# Redesigning a minibinder for a Cryptosporangium anti-sigma factor antagonist

Our target was an anti-sigma factor antagonist from Cryptosporangium.

Target sequence: MNLSVIVSNAGEADNVGVLRLSGELDIATSGTLRQSLDALRDQGRENLVLDLSGVTFCDSTGLGTVATHARWVMQVGGALVVCGLRPDVEAVFAISGLSTVLPTATSLDHAVELAAAGTSPN

Starting minibinder: MSPIERIKAILAREVKRIRREGGPFSPETVREVTELGRELFEGPDLDSFLRILRALEEFLREMAAAQ

Co-folded model of the target and the binder:
């Protein structure tokens, strides 16, 4: 079981942190994601995109890791946008209520646009 | 009744309806569960929300397997 997390910057001022995941996101690999998210939090990065298009399996432990970090992002007024959700993961995301509080996008480019715009006052 | 018990009761009712009538989740059930989930996520008890994620995953997996 493996999860790869690749971190990059996007947006006009490189103000959006992008985490691209590949592999399986579950109890055995969620620590890798958590470490990457914690590092970005420690750097004060409040505008993030989480790209799950390379994730072949995601369970509730994986989603819980995302939800926990999203809670922090919301508390500091940032934006966490998720894209690339598989239909089965998207169903859990929707019915749990996460989709009402976390923006989702169908593409990475759109997710970056949302994350960059989400910190605008108004 | 605790938030997890409420969600489980709602899902149990929906399973009975789907077995009897077929079809997807009713829009009312989706709204009810979604609203409870959002309230838990935004509230002080994030652990209850995380438990609900697991319950929902198990429920959806069971429904897919039973098709």
């Amino acid at each position: 079981m493996n999860l790869s997390v690749i971190v990059s910057n996007a947006g006009e001022a490189d103000n959006v942190g992008v985490l691209r995941l590949s592999g399986e996101l579950d109890i055995a690999t969620s620590g890798t994601l958590r470490q990457s998210l914690d590092a970005l939090r420690d750097q004060g990065r409040e505008n993030l995109v989480l790209d799950l298009s390379g994730v072949t399996f995601c369970d509730s432990t994986g989603l819980g890791t995302v939800a926990t970090h999203a809670r922090w992002v919301m508390q500091v007024g940032g934006a966490l946008v998720v894209c690339g959700l598989r239909p089965d993961v998207e169903a859990v995301f929707a019915i749990s209520g996460l989709s009402t509080v976390l923006p989702t996008a169908t593409s990475l480019d759109h997710a970056v646009e949302l994350a960059a715009a989400g910190t605008s006052p108004n | 009744m605790s938030p997890i018990e409420r969600i489980k009761a709602i899902l149990a009712r929906e399973v009975k309806r789907i077995r009897r009538e077929g079809g997807p989740f009713s829009p009312e059930t989706v709204r009810e569960v979604t609203e409870l989930g959002r309230e838990l996520f935004e509230g002080p008890d994030l652990d209850s929300f995380l438990r609900i994620l697991r319950a929902l995953e198990e429920f959806l997996r069971e429904m897919a397997a039973a098709q």

The structures here were computed rather than measured, so please take every effect on binding as a prediction.

## Round 1: L56→E

The L56→E variant's affinity was estimated to be far lower than that of the parent sequence, here the starting design. L56, in the binder's third helix, had rested against target I95 and S96; with glutamate, the complex could not be modelled reliably. Burying a charge beside an isoleucine was probably costly, and we kept leucine.

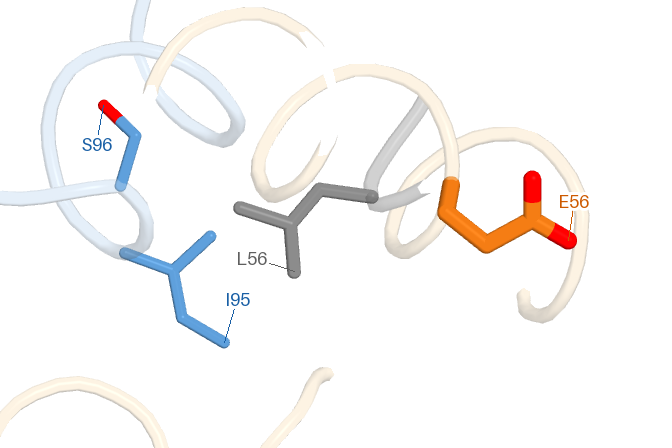
L56→E laid onto the earlier design's pose near target I95 and S96, with the old side chain gray, the new one orange and target residues blue. Only one of the repeated predictions is pictured each time, with dashes for its possible hydrogen bonds; some don't hold up in repeat predictions, and the text doesn't count them.

## Round 2: E35→A

E35→A was predicted to be roughly binding-neutral. Neither glutamate nor alanine at this spot in the binder's second helix made lasting contact with the target, so the charge seemed dispensable. The parent sequence stayed unchanged.

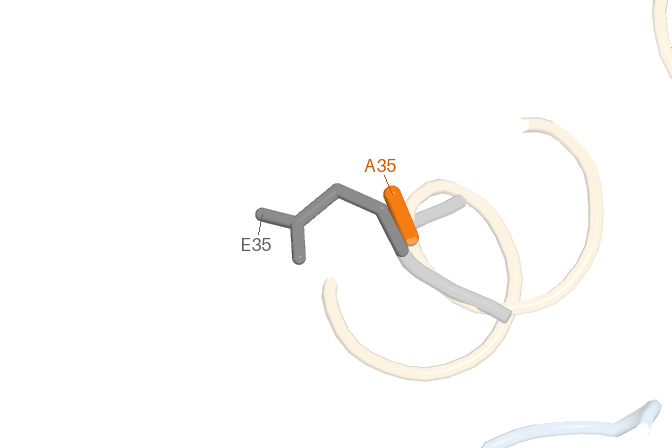
E35→A, with no target residue close enough to draw.

## Round 3: F49→M and L56→Y

Benchmarked against the parent sequence, the variant with F49→M and L56→Y ranked far lower for predicted binding. In the third helix, F49 had covered target A67, S96 and L98, while L56 met I95 and S96. The variant had no dependable placement on the target. Flexible methionine might have filled the ring's space poorly, or tyrosine might have crowded its site. We could not separate the two, and kept neither.

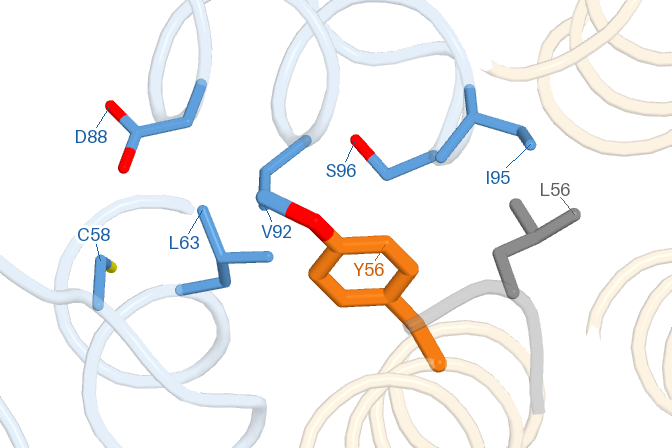
L56→Y among target C58, L63, D88, V92, I95 and S96.

## Round 4: K8→E

The K8→E variant's affinity was estimated to be close to that of the parent sequence. This reversed a charge in the binder's first helix, but neither residue engaged the target steadily, which probably explains the indifference. Lysine stayed.

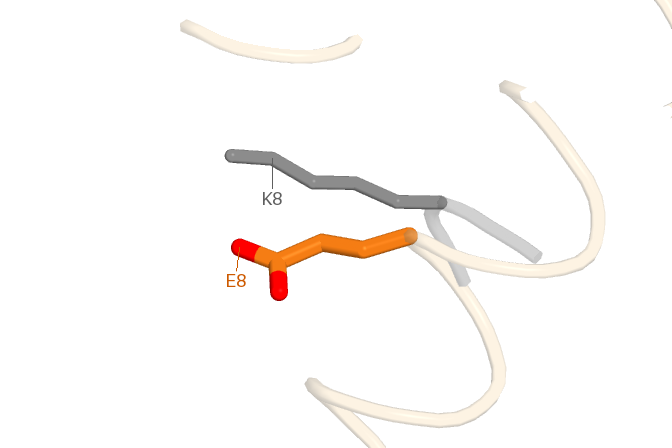
K8→E, with no target residue within drawing range.

## Round 5: L60→S

L60→S was a large predicted loss for binding. This leucine, late in the binder's third helix, had leaned on target A91 and V92, and with serine the binding arrangement became uncertain. A small polar side chain presumably could not cover that nonpolar patch, so we retained L60.

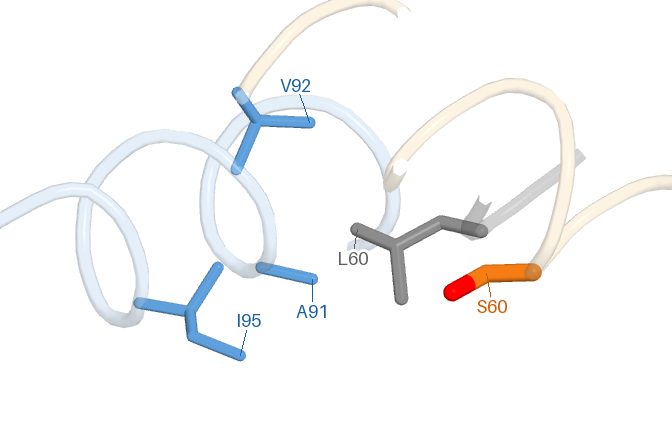
L60→S laid onto the earlier design's pose beside target A91, V92 and I95.

## Round 6: L50→Q and L60→A

Against the parent sequence, the variant with L50→Q and L60→A ranked far lower for modelled binding and had no reliable fit. Binder L50 had lain over target G64, where the absence of a side chain lets a neighbor approach the helix closely, and L60 had met A91 and V92. Both replacements reduced the third helix's nonpolar surface. Given the previous round, shortening L60 might have been enough, so glutamine's role remained unknown. We dropped both.

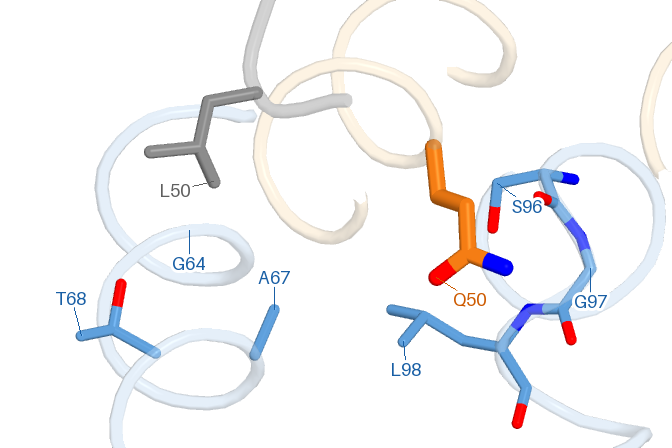
L50→Q laid onto the earlier design's pose near target G64, A67 and T68.

## Round 7: G43→A and L53→S

With G43→A and L53→S, affinity was estimated to be far below that of the parent sequence. G43, in the loop between the binder's second and third helices, had hydrogen-bonded through its backbone to target R71, and L53 had touched target L63. No trustworthy complex emerged for the variant. Alanine may have strained a turn suited to glycine, or serine may have left a hydrophobic gap. Neither was tested alone or retained.

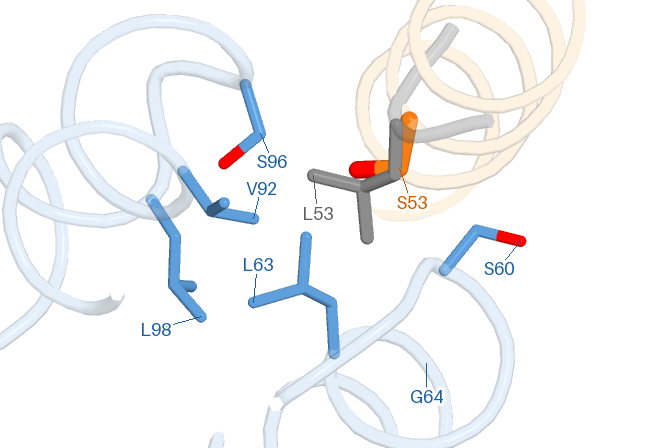
L53→S near target S60, L63, G64 and V92.

## Round 8: E42→L

E42→L was a predicted gain for binding. At the end of the binder's second helix, glutamate had sat against target V101, and leucine did the same. So the partner was unchanged, but a nonpolar side chain probably suited valine better than a charged one. This variant became the parent sequence.

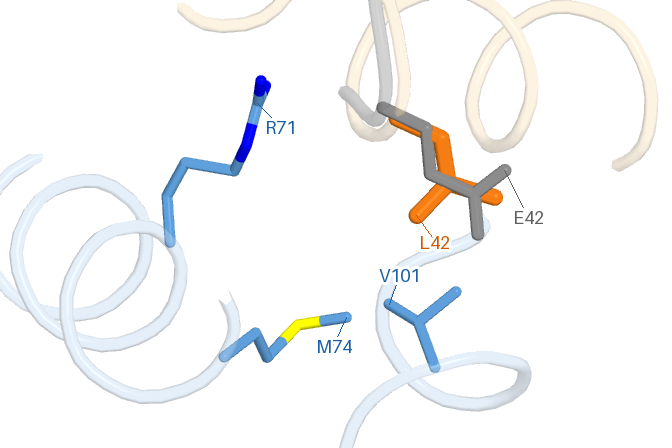
E42→L beside target R71, M74 and V101.

## Round 9: T34→I and F41→I

Compared with the parent sequence, the variant with T34→I and F41→I ranked far lower for predicted binding, and its position on the target was unresolved. Both sites lay in the second helix. T34 had hydrogen-bonded to the backbone of target A94 and I95. F41 had reached across target A67, R71, M74, L98 and V101, with its backbone also bonded to R71. Losing that broad ring was a plausible cause, but so was a bulkier residue at 34. We discarded the pair.

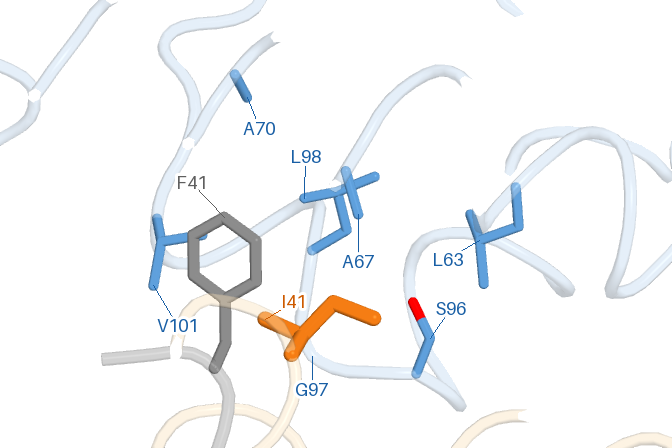
F41→I among target L63, A67, A70, L98 and V101.

## Round 10: L46→F

The L46→F variant's affinity was estimated to be higher than that of the parent sequence. Near the start of the binder's third helix, leucine had contacted target T68 and R71. Phenylalanine kept both and reached A67, while binder L60 picked up contact with A91. The larger, flatter side chain likely covered the target helix more fully, and we carried it forward.

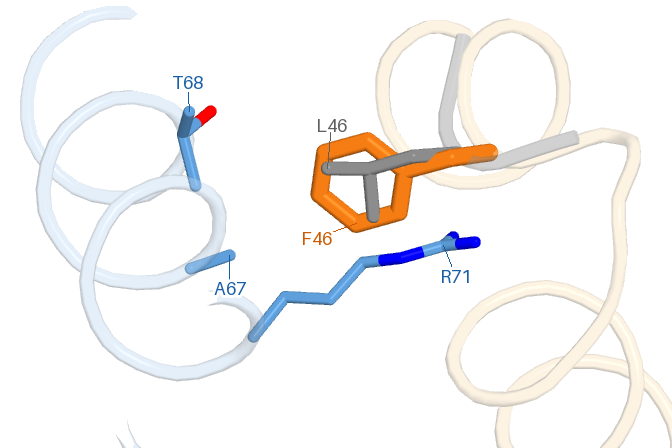
L46→F against target A67, T68 and R71.

## Round 11: T34→G

T34→G was approximately binding-neutral in the predictions. Threonine had touched target G97 and bonded to the backbone of A94 and I95; glycine instead made a backbone-to-backbone hydrogen bond with I95. Binder V30 gained contact with A94, while binder E57 lost target D59 and binder L60 lost A91. These changes may have cancelled out, and the parent sequence kept threonine.

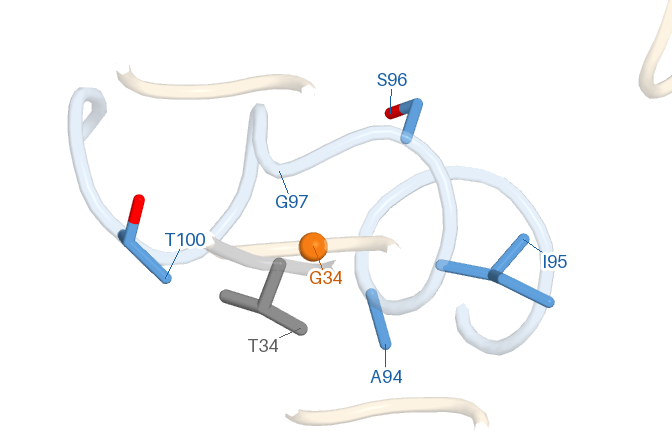
T34→G beside target A94, I95, S96, G97 and T100.

## Round 12: T34→G and A55→I

Benchmarked against the parent sequence, the variant with T34→G and A55→I ranked higher for predicted binding. G34 again traded threonine's contacts for the backbone bond to target I95. The surrounding shifts recurred, and binder L60 also lost target V92.

Since glycine alone had changed little, the comparison pointed to A55→I, at least alongside G34. Yet neither alanine nor isoleucine at that third-helix position held any contact with the target, so the contacts did not explain the gain. Both replacements entered the parent sequence.

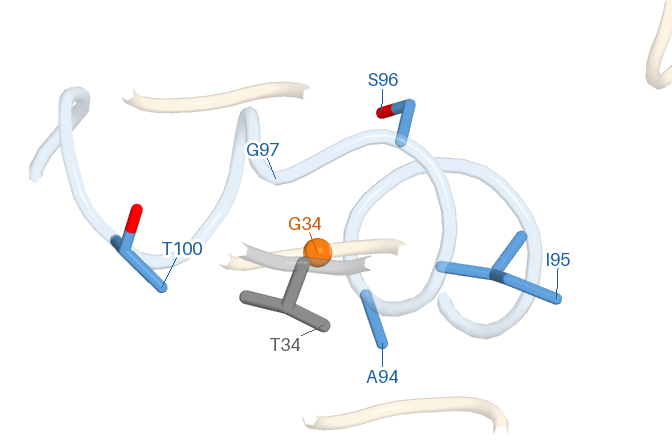
T34→G in the paired variant, near target A94, I95, G97 and T100.

## Round 13: R54→K

The R54→K variant's affinity was estimated to be about level with that of the parent sequence. From the binder's third helix, arginine had only grazed target S60, and so did lysine. Exchanging long, positive side chains at the rim apparently mattered little, and arginine remained.

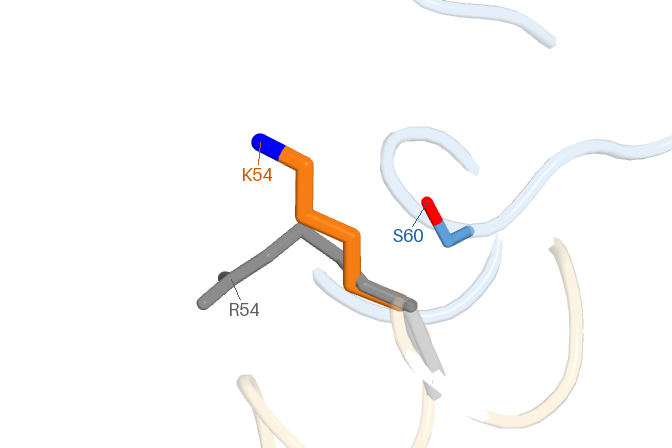
R54→K near target S60.

## Round 14: F25→V

F25→V was a gain for predicted binding. From the loop before the binder's second helix, phenylalanine had pressed on target I95, whereas valine just brushed it. Elsewhere, binder F59 gained contact with I95, and binder R38 hydrogen-bonded to target T100. Binder E57 regained contact with target D59 while shedding a close approach between their negative charges. Perhaps the smaller residue let the interface settle differently. This became the parent sequence.

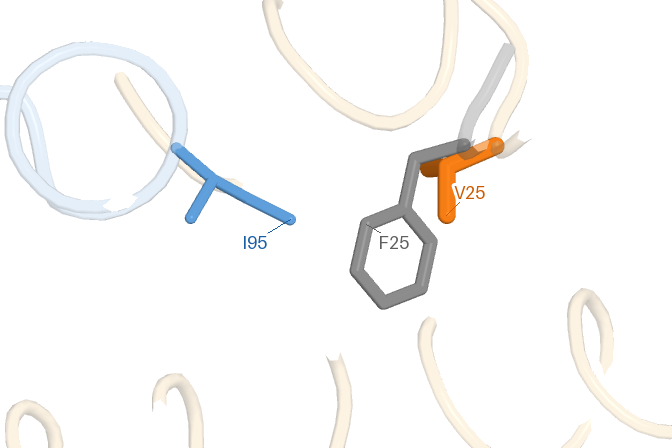
F25→V beside target I95.

## Round 15: S2→T and A9→E

Set against the parent sequence, the variant with S2→T and A9→E ranked about equally for modelled binding. Position 2 lay in the binder's opening loop and position 9 in its first helix. Neither had a persistent partner on the target, before or after, and we adopted neither replacement.

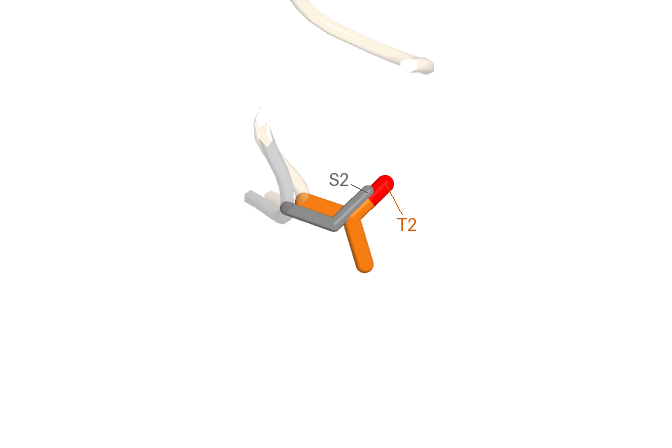
S2→T, with no target residue near enough to show.

## Round 16: F49→L

The F49→L variant's affinity was estimated to be lower than that of the parent sequence. The binder's phenylalanine had spanned target A67, S96 and L98; leucine lost A67 and only skimmed the others. Being hydrophobic was apparently not enough without the ring's reach, so F49 stayed.

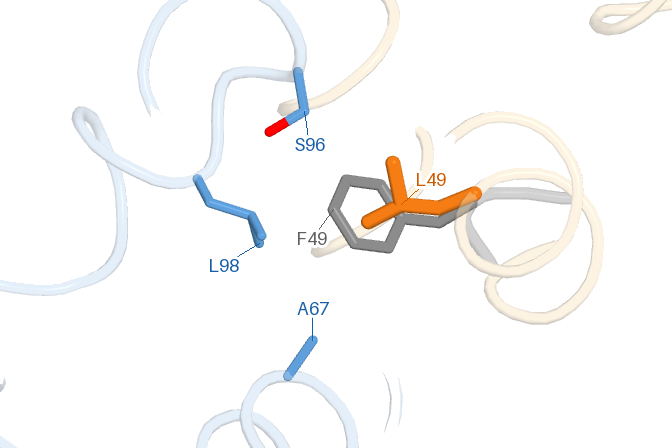
F49→L near target A67, S96 and L98.

## The final design and the target's preferences

The best design came from round 14 and carried F25→V, T34→G, E42→L, L46→F and A55→I. Its predicted binding was far better than the starting design's, with a confidently modelled interface.

Final sequence: MSPIERIKAILAREVKRIRREGGPVSPETVREVGELGRELFLGPDFDSFLRILRILEEFLREMAAAQ

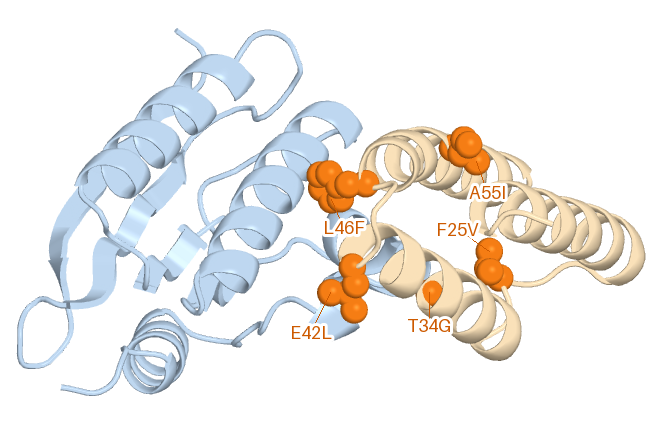
The final complex, with the target pale blue, the binder pale orange and side chains that differ from the start as orange spheres.

So what did this target want? The predictions favored a largely nonpolar face on the binder's second and third helices. Phenylalanine was preferred to leucine at binder positions 46 and 49, both reaching target A67. Leucine was favored at 42 against target V101, at 56 against I95 and S96, and at 60 against A91 and V92. Binder F41, L50 and L53 completed this face, though they were only ever replaced in pairs.

Around it, the modelled hydrogen bonds joined binder R38 to target T100, binder E57 to target S60, and the backbones of binder G34, F41 and G43 to target I95 or R71. Bigger was not always better: the predictions preferred valine to phenylalanine at binder position 25. They also favored I55 alongside G34, for reasons the contacts left open.

The replacements tried at binder positions 2, 8, 9, 35 and 54 made little predicted difference. What the predictions argued against was a charge at 56, a small polar residue at 60, or trading the ring at 49 for a shorter side chain.